Nanobody substitutions against an HPt domain-containing protein

The target is an HPt domain-containing protein from Phycisphaerales.

Target sequence: MTYVENYIMDYQPQDILDENIVAELLDVGDAEFLQDLFETYIQDAHEKIDGMTKALATQDANTLGKLAHTFKGASGNIGAIKLSQIAEKLQHMGHQDQLEGVEAVVADLIELYQLVEQAMKVKMQELQ

Starting nanobody binder, numbered sequentially: QVQLAESGGGLVQPGGSLRLSCSASGGIDSFYVVGWYRQAPGKQRELVASIAITESGPTNYADSVKGRFTISRDNVEKRVYLEMNNLKPEDTAVYYCNAIRGVSLYWGQGTQVTVSS

Predicted complex (target, then binder):
Amino acid sequence: MTYVENYIMDYQPQDILDENIVAELLDVGDAEFLQDLFETYIQDAHEKIDGMTKALATQDANTLGKLAHTFKGASGNIGAIKLSQIAEKLQHMGHQDQLEGVEAVVADLIELYQLVEQAMKVKMQELQ
Amino acid sequence: QVQLAESGGGLVQPGGSLRLSCSASGGIDSFYVVGWYRQAPGKQRELVASIAITESGPTNYADSVKGRFTISRDNVEKRVYLEMNNLKPEDTAVYYCNAIRGVSLYWGQGTQVTVSS
């Protein structure tokens, strides 16, 4: 419990889902637009993360880097700034074919992604 | 619900050996990667060793344990082991089994390893 709580508590709310970026998305579109965007992001994130964890298991640095690159851009666009930064680290590790320690970075990405997905689901519920 | 269980921790003198075991409800074959992490009091959790659940089974080790620890998979018992040799006081920690499958990450409850004179 204590380890998990301390680890999770290192993330500020803005590290999970940046309220300013979400507010800008609501200004450009409406609640339905944001809900569609978040649902599409979640479906794509599941595919990308599954691909990254498979690439990890097969030590496929090129695939890991390509998927991380796309995931970085998508995550930044929806306000998941810290998640985007972790994906950038994975992108660089994969591009440089330097996979030492990559398992821990992937674990960090999955743990933060779960918090992001939960925050997005809460936000979508609030807009209904 | 997947549950991971660790066993094999205990108290051992410096230079001694222990073998940790990790099992999962339903077996480990559906996971992509299984690893061992450890956390000493007041320190961050660190990866110790990992093994891919593939036919080749690539392994990875932290520099601090290379040559002393061996991660392995037993296809008959459906377990992952961490064989720890030449243990040092700095190896004292709670050791956690970790498993990745798709977008999911699972942790065991941990097993204490104490290396003391």

Every structure here, and every verdict on binding, comes from computation rather than measurement.

1. The first mutant changes binder tyrosine 32 to histidine, alanine 52 to isoleucine and glycine 102 to valine. In the starting design, our baseline, Tyr32 hydrogen-bonds to target Asp50 and rests against target Thr53 and Lys54. Binder Ala52 meets target Ala57, and the Gly102 backbone hydrogen-bonds to target Thr53. Should these substitutions go into affinity maturation? Result: No; they are predicted to undermine binding severely, so the baseline stays. The mutant has no reliable pose, and the loss cannot be divided among three simultaneous changes.

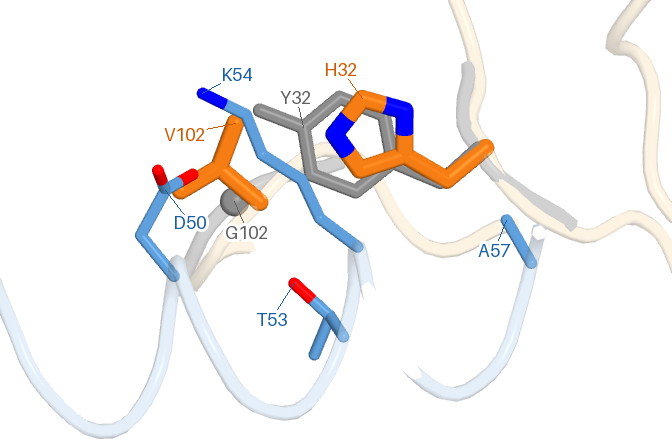
Tyrosine 32 to histidine and glycine 102 to valine on the baseline pose, with old side chains gray, new ones orange, and target Asp50, Thr53, Lys54 and Ala57 blue. Dashes in these pictures mark polar contacts in a single prediction; some don't hold up in repeat predictions, and the text doesn't count them.

2. Binder glycine 102 to valine now comes alone, at the CDR3 position whose backbone bonds to target Thr53. Does this mutant hold the target more tightly? Result: No; its predicted grip loosens greatly, and no dependable pose emerges. Glycine needs little room and permits unusual backbone angles, so a branched valine probably crowds the target or distorts the loop.

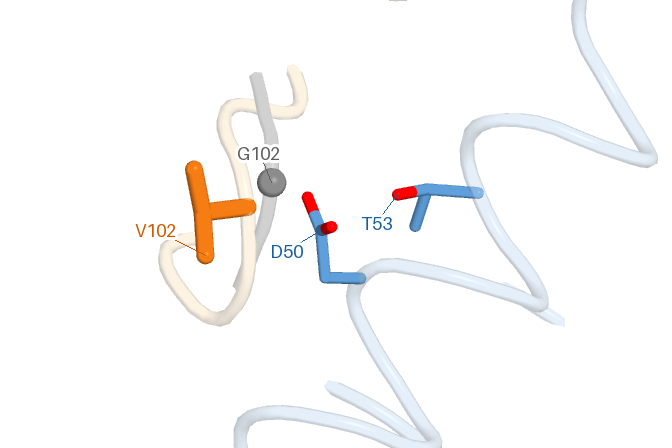
Glycine 102 to valine, beside target Asp50 and Thr53.

3. This mutant combines binder tyrosine 32 to threonine, glycine 102 to asparagine and leucine 105 to phenylalanine. The first two positions share the patch around target Thr53, while Leu105 lies against target Ala107 and Ile110. How is binding expected to compare with the baseline? Result: It is likely much impaired, and the new contacts are uncertain. Losing the glycine may again matter, but no substitution is isolated.

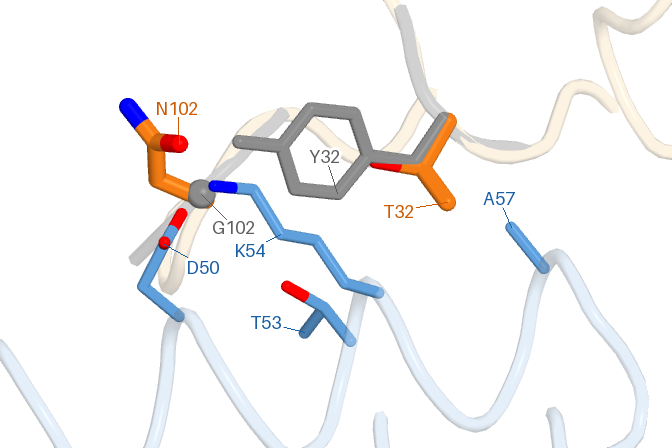
Tyrosine 32 to threonine and glycine 102 to asparagine on the baseline pose, with target Asp50, Thr53, Lys54 and Ala57.

4. Binder Ser50 hydrogen-bonds to target Glu103, Ser104 grazes target Ile110 and Gln114, and Leu105 covers target Ala107 and Ile110. Do serine 50 to proline, serine 104 to phenylalanine and leucine 105 to tyrosine together gain affinity? Result: No, predicted affinity falls sharply. The binder cannot be placed reliably. Proline lacks serine's bonding hydroxyl, and two adjacent aromatic rings may be too bulky against the target helix.

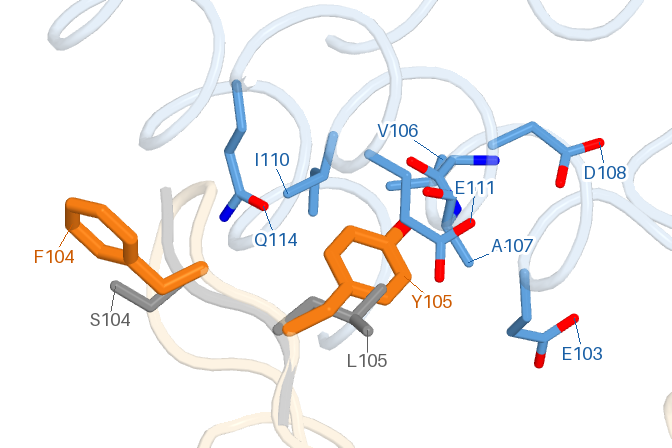
Leucine 105 to tyrosine and serine 104 to phenylalanine on the baseline pose, with target Glu103, Val106, Ala107, Asp108, Ile110, Glu111 and Gln114.

5. Binder Ala52, in CDR2, sits against target Ala57. Should alanine 52 to arginine be carried forward? Result: No; it is predicted to weaken binding, and the pose becomes uncertain. A close contact between two alanines probably offers little room for a long, charged side chain.

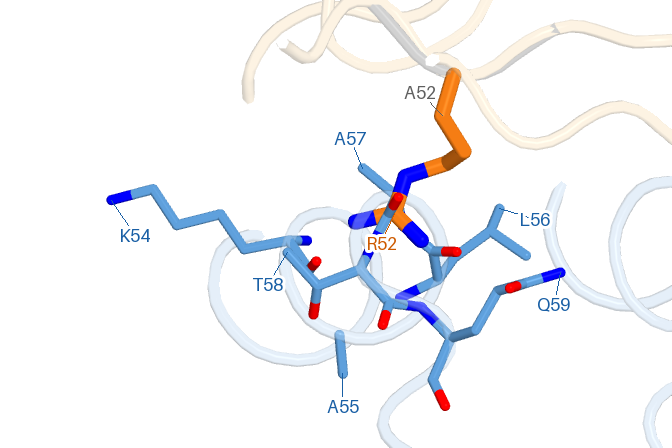
Alanine 52 to arginine on the baseline pose, with target Lys54 through Gln59.

6. Binder Tyr32, in CDR1, bonds to target Asp50 and leans on target Thr53 and Lys54. Does tyrosine 32 to lysine tighten the hold? Result: No; the modelled grip is far looser, with no trustworthy pose. Lysine could in principle pair with the aspartate, but a flexible charged chain seems a poor replacement for a flat ring tipped with a hydroxyl.

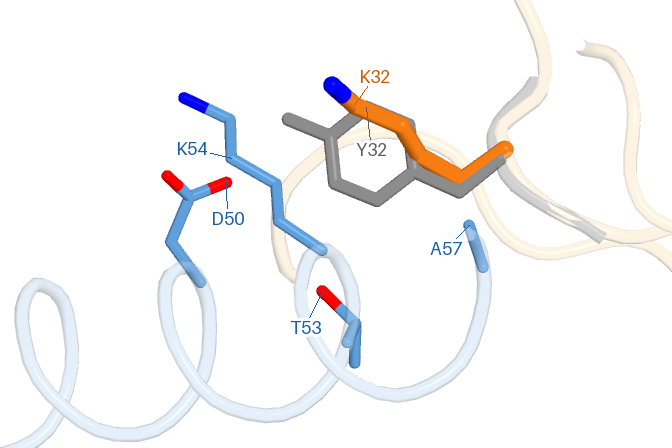
Tyrosine 32 to lysine on the baseline pose, with target Asp50, Thr53, Lys54 and Ala57.

7. Take binder tyrosine 32 to tryptophan, proline 58 to threonine and isoleucine 100 to leucine. Tyr32 bonds to target Asp50, Pro58 brushes target Ala57 and Gln59, and Ile100 rests on target Thr53. What binding outcome is expected? Result: Binding is likely far below the baseline, and the contacts are unresolved. Keeping position 32 aromatic and position 100 aliphatic does not suffice here, perhaps because exact shape matters, though any of the three changes could be responsible.

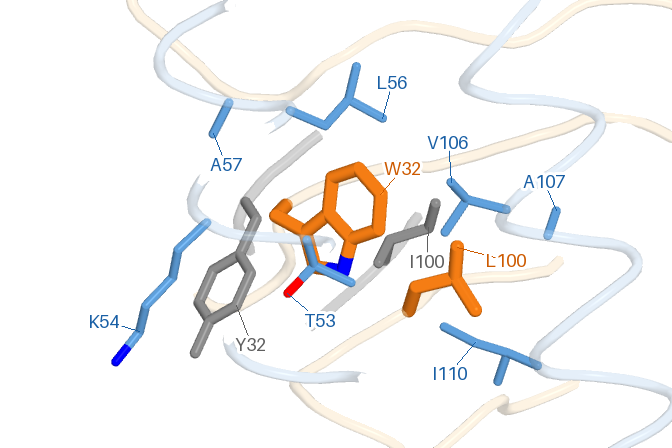
Tyrosine 32 to tryptophan and isoleucine 100 to leucine, with target Thr53, Lys54, Leu56, Ala57, Val106, Ala107 and Ile110.

8. Binder Ser104, in CDR3, only just reaches target Ile110 and Gln114. Is serine 104 to threonine a gain-of-affinity substitution? Result: No, predicted affinity is about unchanged, and the baseline keeps serine. Threonine makes the same faint contacts, while neighbouring binder Val103 picks up a contact with target Asp50. This peripheral position apparently has room for an extra methyl group but little use for it.

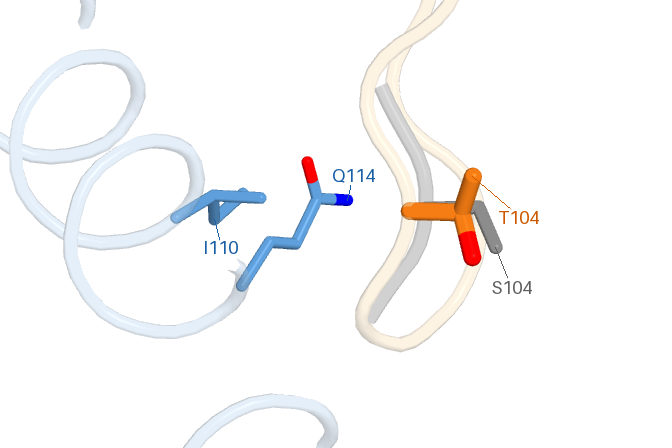
Serine 104 to threonine, beside target Ile110 and Gln114.

9. Binder Ser56, in CDR2, has no lasting contact with the target. Should serine 56 to arginine go into affinity maturation? Result: No; it is expected to undermine binding. The mutant has no reliable pose, and the contacts do not explain the loss.

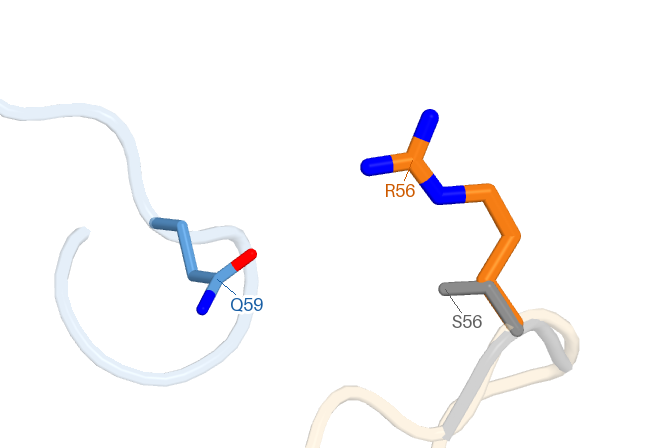
Serine 56 to arginine on the baseline pose, with target Gln59.

10. This mutant changes binder tyrosine 32 to serine, proline 58 to serine and glycine 102 to threonine. Tyr32 and Gly102 bond to target Asp50 and Thr53 respectively, while Pro58 skims target Ala57 and Gln59. Does it hold on more tightly? Result: No; its predicted hold is much weaker, and its placement is uncertain. Serine 32 may be too short to reach its partner, and threonine 102 is branched like valine, but neither effect is tested separately.

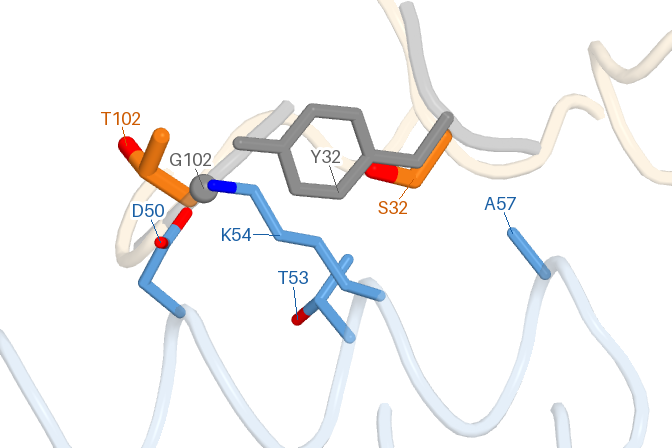
Tyrosine 32 to serine and glycine 102 to threonine, with target Asp50, Thr53, Lys54 and Ala57.

11. Binder Tyr32 and Ser50 bond to target Asp50 and Glu103 respectively, and binder Thr54 lightly touches target Ala57. What is expected of tyrosine 32 to asparagine, serine 50 to arginine and threonine 54 to glutamate together? Result: Predicted binding is severely impaired, with no dependable pose. Disturbing two hydrogen bonds at once is a plausible cause, although the glutamate could contribute.

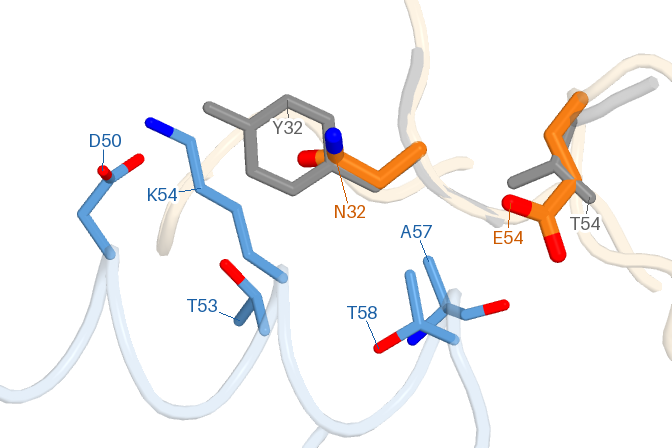
Tyrosine 32 to asparagine and threonine 54 to glutamate on the baseline pose, with target Asp50, Thr53, Lys54, Ala57 and Thr58.

12. Binder Pro58, in CDR2, makes glancing contact with target Ala57 and Gln59, where a helix gives way to a loop. Is proline 58 to tyrosine a gain-of-affinity substitution? Result: Yes, predicted affinity improves, and this mutant becomes the baseline. Tyr58 lies against target Gln59 and hydrogen-bonds to it. The pose shifts, and binder framework Arg45 gains contact with target Tyr7. The larger side chain probably helps by reaching a surface that proline hardly uses.

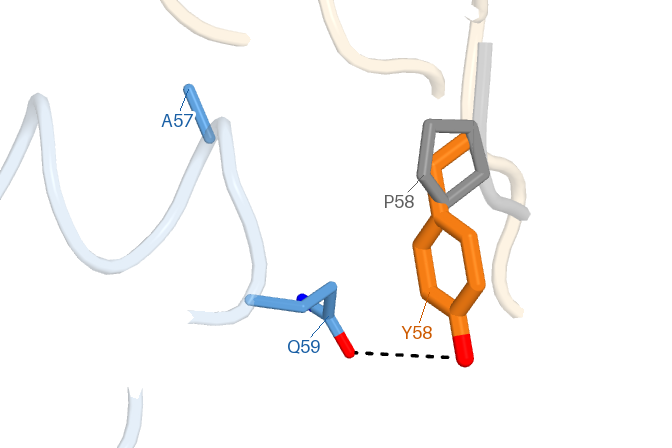
Proline 58 to tyrosine, beside target Ala57 and Gln59.

13. Binder Ser50, in CDR2, hydrogen-bonds to target Glu103. Should serine 50 to lysine join the baseline? Result: No; it is predicted to damage binding badly, leaving no reliable pose. A salt bridge looks possible on paper, but where a short serine already reaches the glutamate, lysine is probably too long to fit.

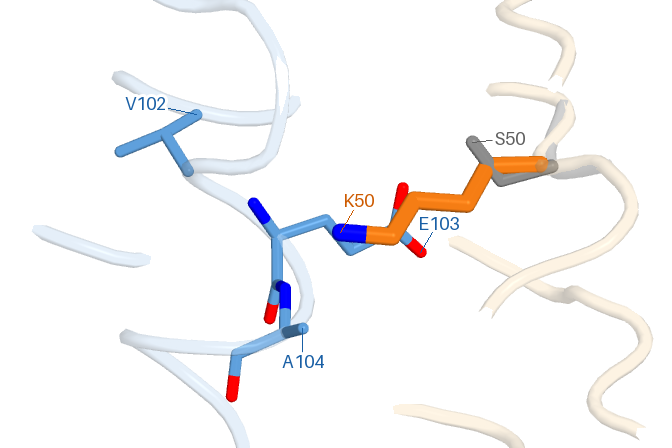
Serine 50 to lysine on the baseline pose, with target Val102, Glu103 and Ala104.

14. Consider binder alanine 52 to valine, tyrosine 58 to glycine and glycine 102 to alanine. The old residues engage target Ala57, Gln59 and Thr53 respectively. Does this mutant grip more tightly? Result: No; its computed grip loosens drastically, and its contacts are uncertain. It removes the Tyr58 ring while enlarging two small interface residues, and any of these changes may be costly.

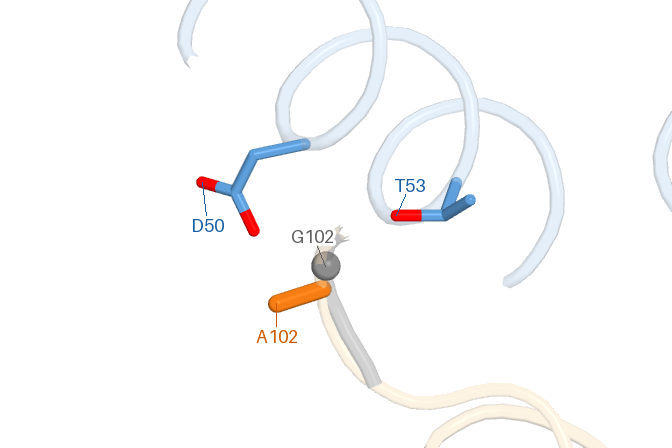
Glycine 102 to alanine, beside target Asp50 and Thr53.

15. Binder Ser104 still brushes target Ile110 and Gln114. How is serine 104 to glutamate expected to compare with the baseline? Result: Predicted binding is greatly improved, and Glu104 joins Tyr58 in the baseline. The glutamate only grazes target Gln114, and binder Arg45 loses its contact with target Tyr7. These contacts do not account for so large a gain.

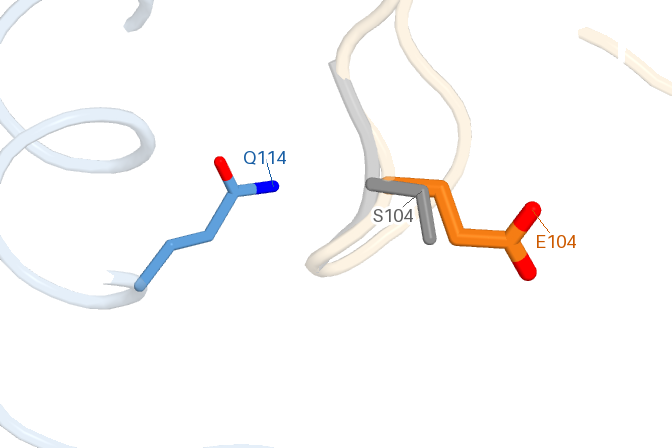
Serine 104 to glutamate, beside target Gln114.

16. Binder Tyr32 lies against target Asp50, Thr53 and Lys54, hydrogen-bonding to the aspartate. Does tyrosine 32 to phenylalanine, which removes only the hydroxyl, gain affinity? Result: No, it reduces predicted affinity, and tyrosine stays. The binder is modelled in a different pose, with Phe32 against target Leu25, Leu37, Asn77 and Ile78. This suggests that the hydroxyl helps fix the binder at its original site, whereas the bare ring favors a more hydrophobic patch.

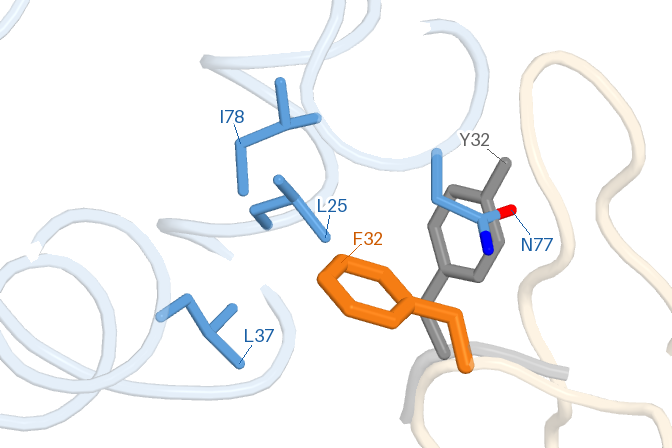
Tyrosine 32 to phenylalanine, with the baseline binder laid onto the mutant's pose beside target Leu25, Leu37, Asn77 and Ile78.

17. This mutant changes binder serine 30 to arginine, serine 56 to glutamate and arginine 101 to lysine, one in each CDR. None of the old residues touches the target consistently. Should the set go into affinity maturation? Result: Yes; it is predicted to boost binding, and all three are kept. Lys101 lightly touches target Asp50 and Thr53, while binder Arg30 and Glu56 make no lasting contact. Binder Tyr58 gains contact with target Thr58 but loses its hydrogen bond to target Gln59. The contacts offer no clear explanation, and no single substitution can take the credit.

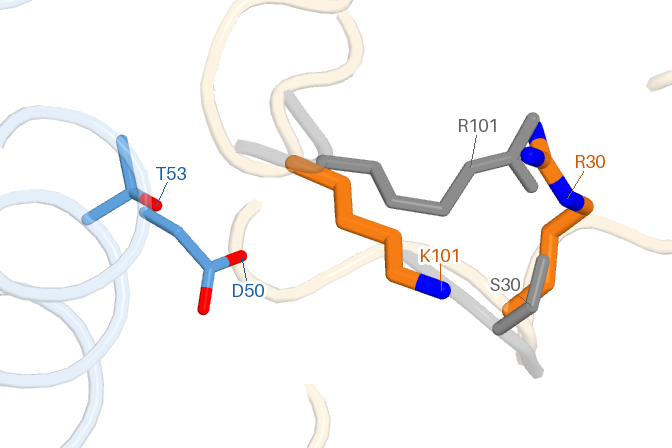
Arginine 101 to lysine and serine 30 to arginine, with target Asp50 and Thr53.

The best design overall carries Arg30, Glu56, Tyr58, Lys101 and Glu104. It is predicted to bind far better than the starting nanobody, and its interface is modelled with confidence.

Final sequence: QVQLAESGGGLVQPGGSLRLSCSASGGIDRFYVVGWYRQAPGKQRELVASIAITEEGYTNYADSVKGRFTISRDNVEKRVYLEMNNLKPEDTAVYYCNAIKGVELYWGQGTQVTVSS

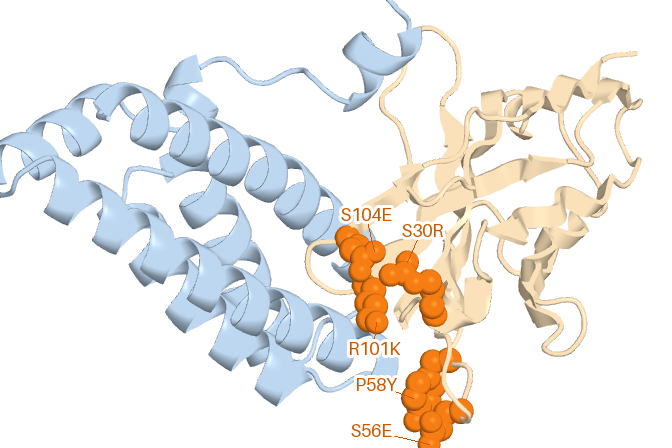
The whole final complex, with the target pale blue, the binder pale orange and side chains that differ from the start as orange spheres.

The predictions favor a binder that fits closely along the target helix bearing Asp50, Thr53 and Ala57. On the binder, that means tyrosine at 32, with both ring and hydroxyl, glycine at 102, and a small residue such as alanine at 52. They also favor a short hydrogen-bonding serine at binder position 50, facing target Glu103, and tyrosine at 58, against target Thr58 and Gln59. Binder Glu104 is strongly favored for unclear reasons, while Arg30, Glu56 and Lys101 are supported only as a set.

The rest of the modelled interface is untested by single substitutions. Hydrophobic binder Val33, Ile100, Val103 and Leu105 cover helical surfaces that include target Ile49, Leu56, Ala107 and Ile110. In the binder framework, Arg45 forms salt bridges with target Asp108 and Glu111, and Trp107 hydrogen-bonds to target Glu111.

The predictions argue against replacing binder Tyr32 or adding bulk at Gly102. They also disfavor long, positive side chains at binder positions 50, 52 and 56, however inviting the target's many acidic residues make them look.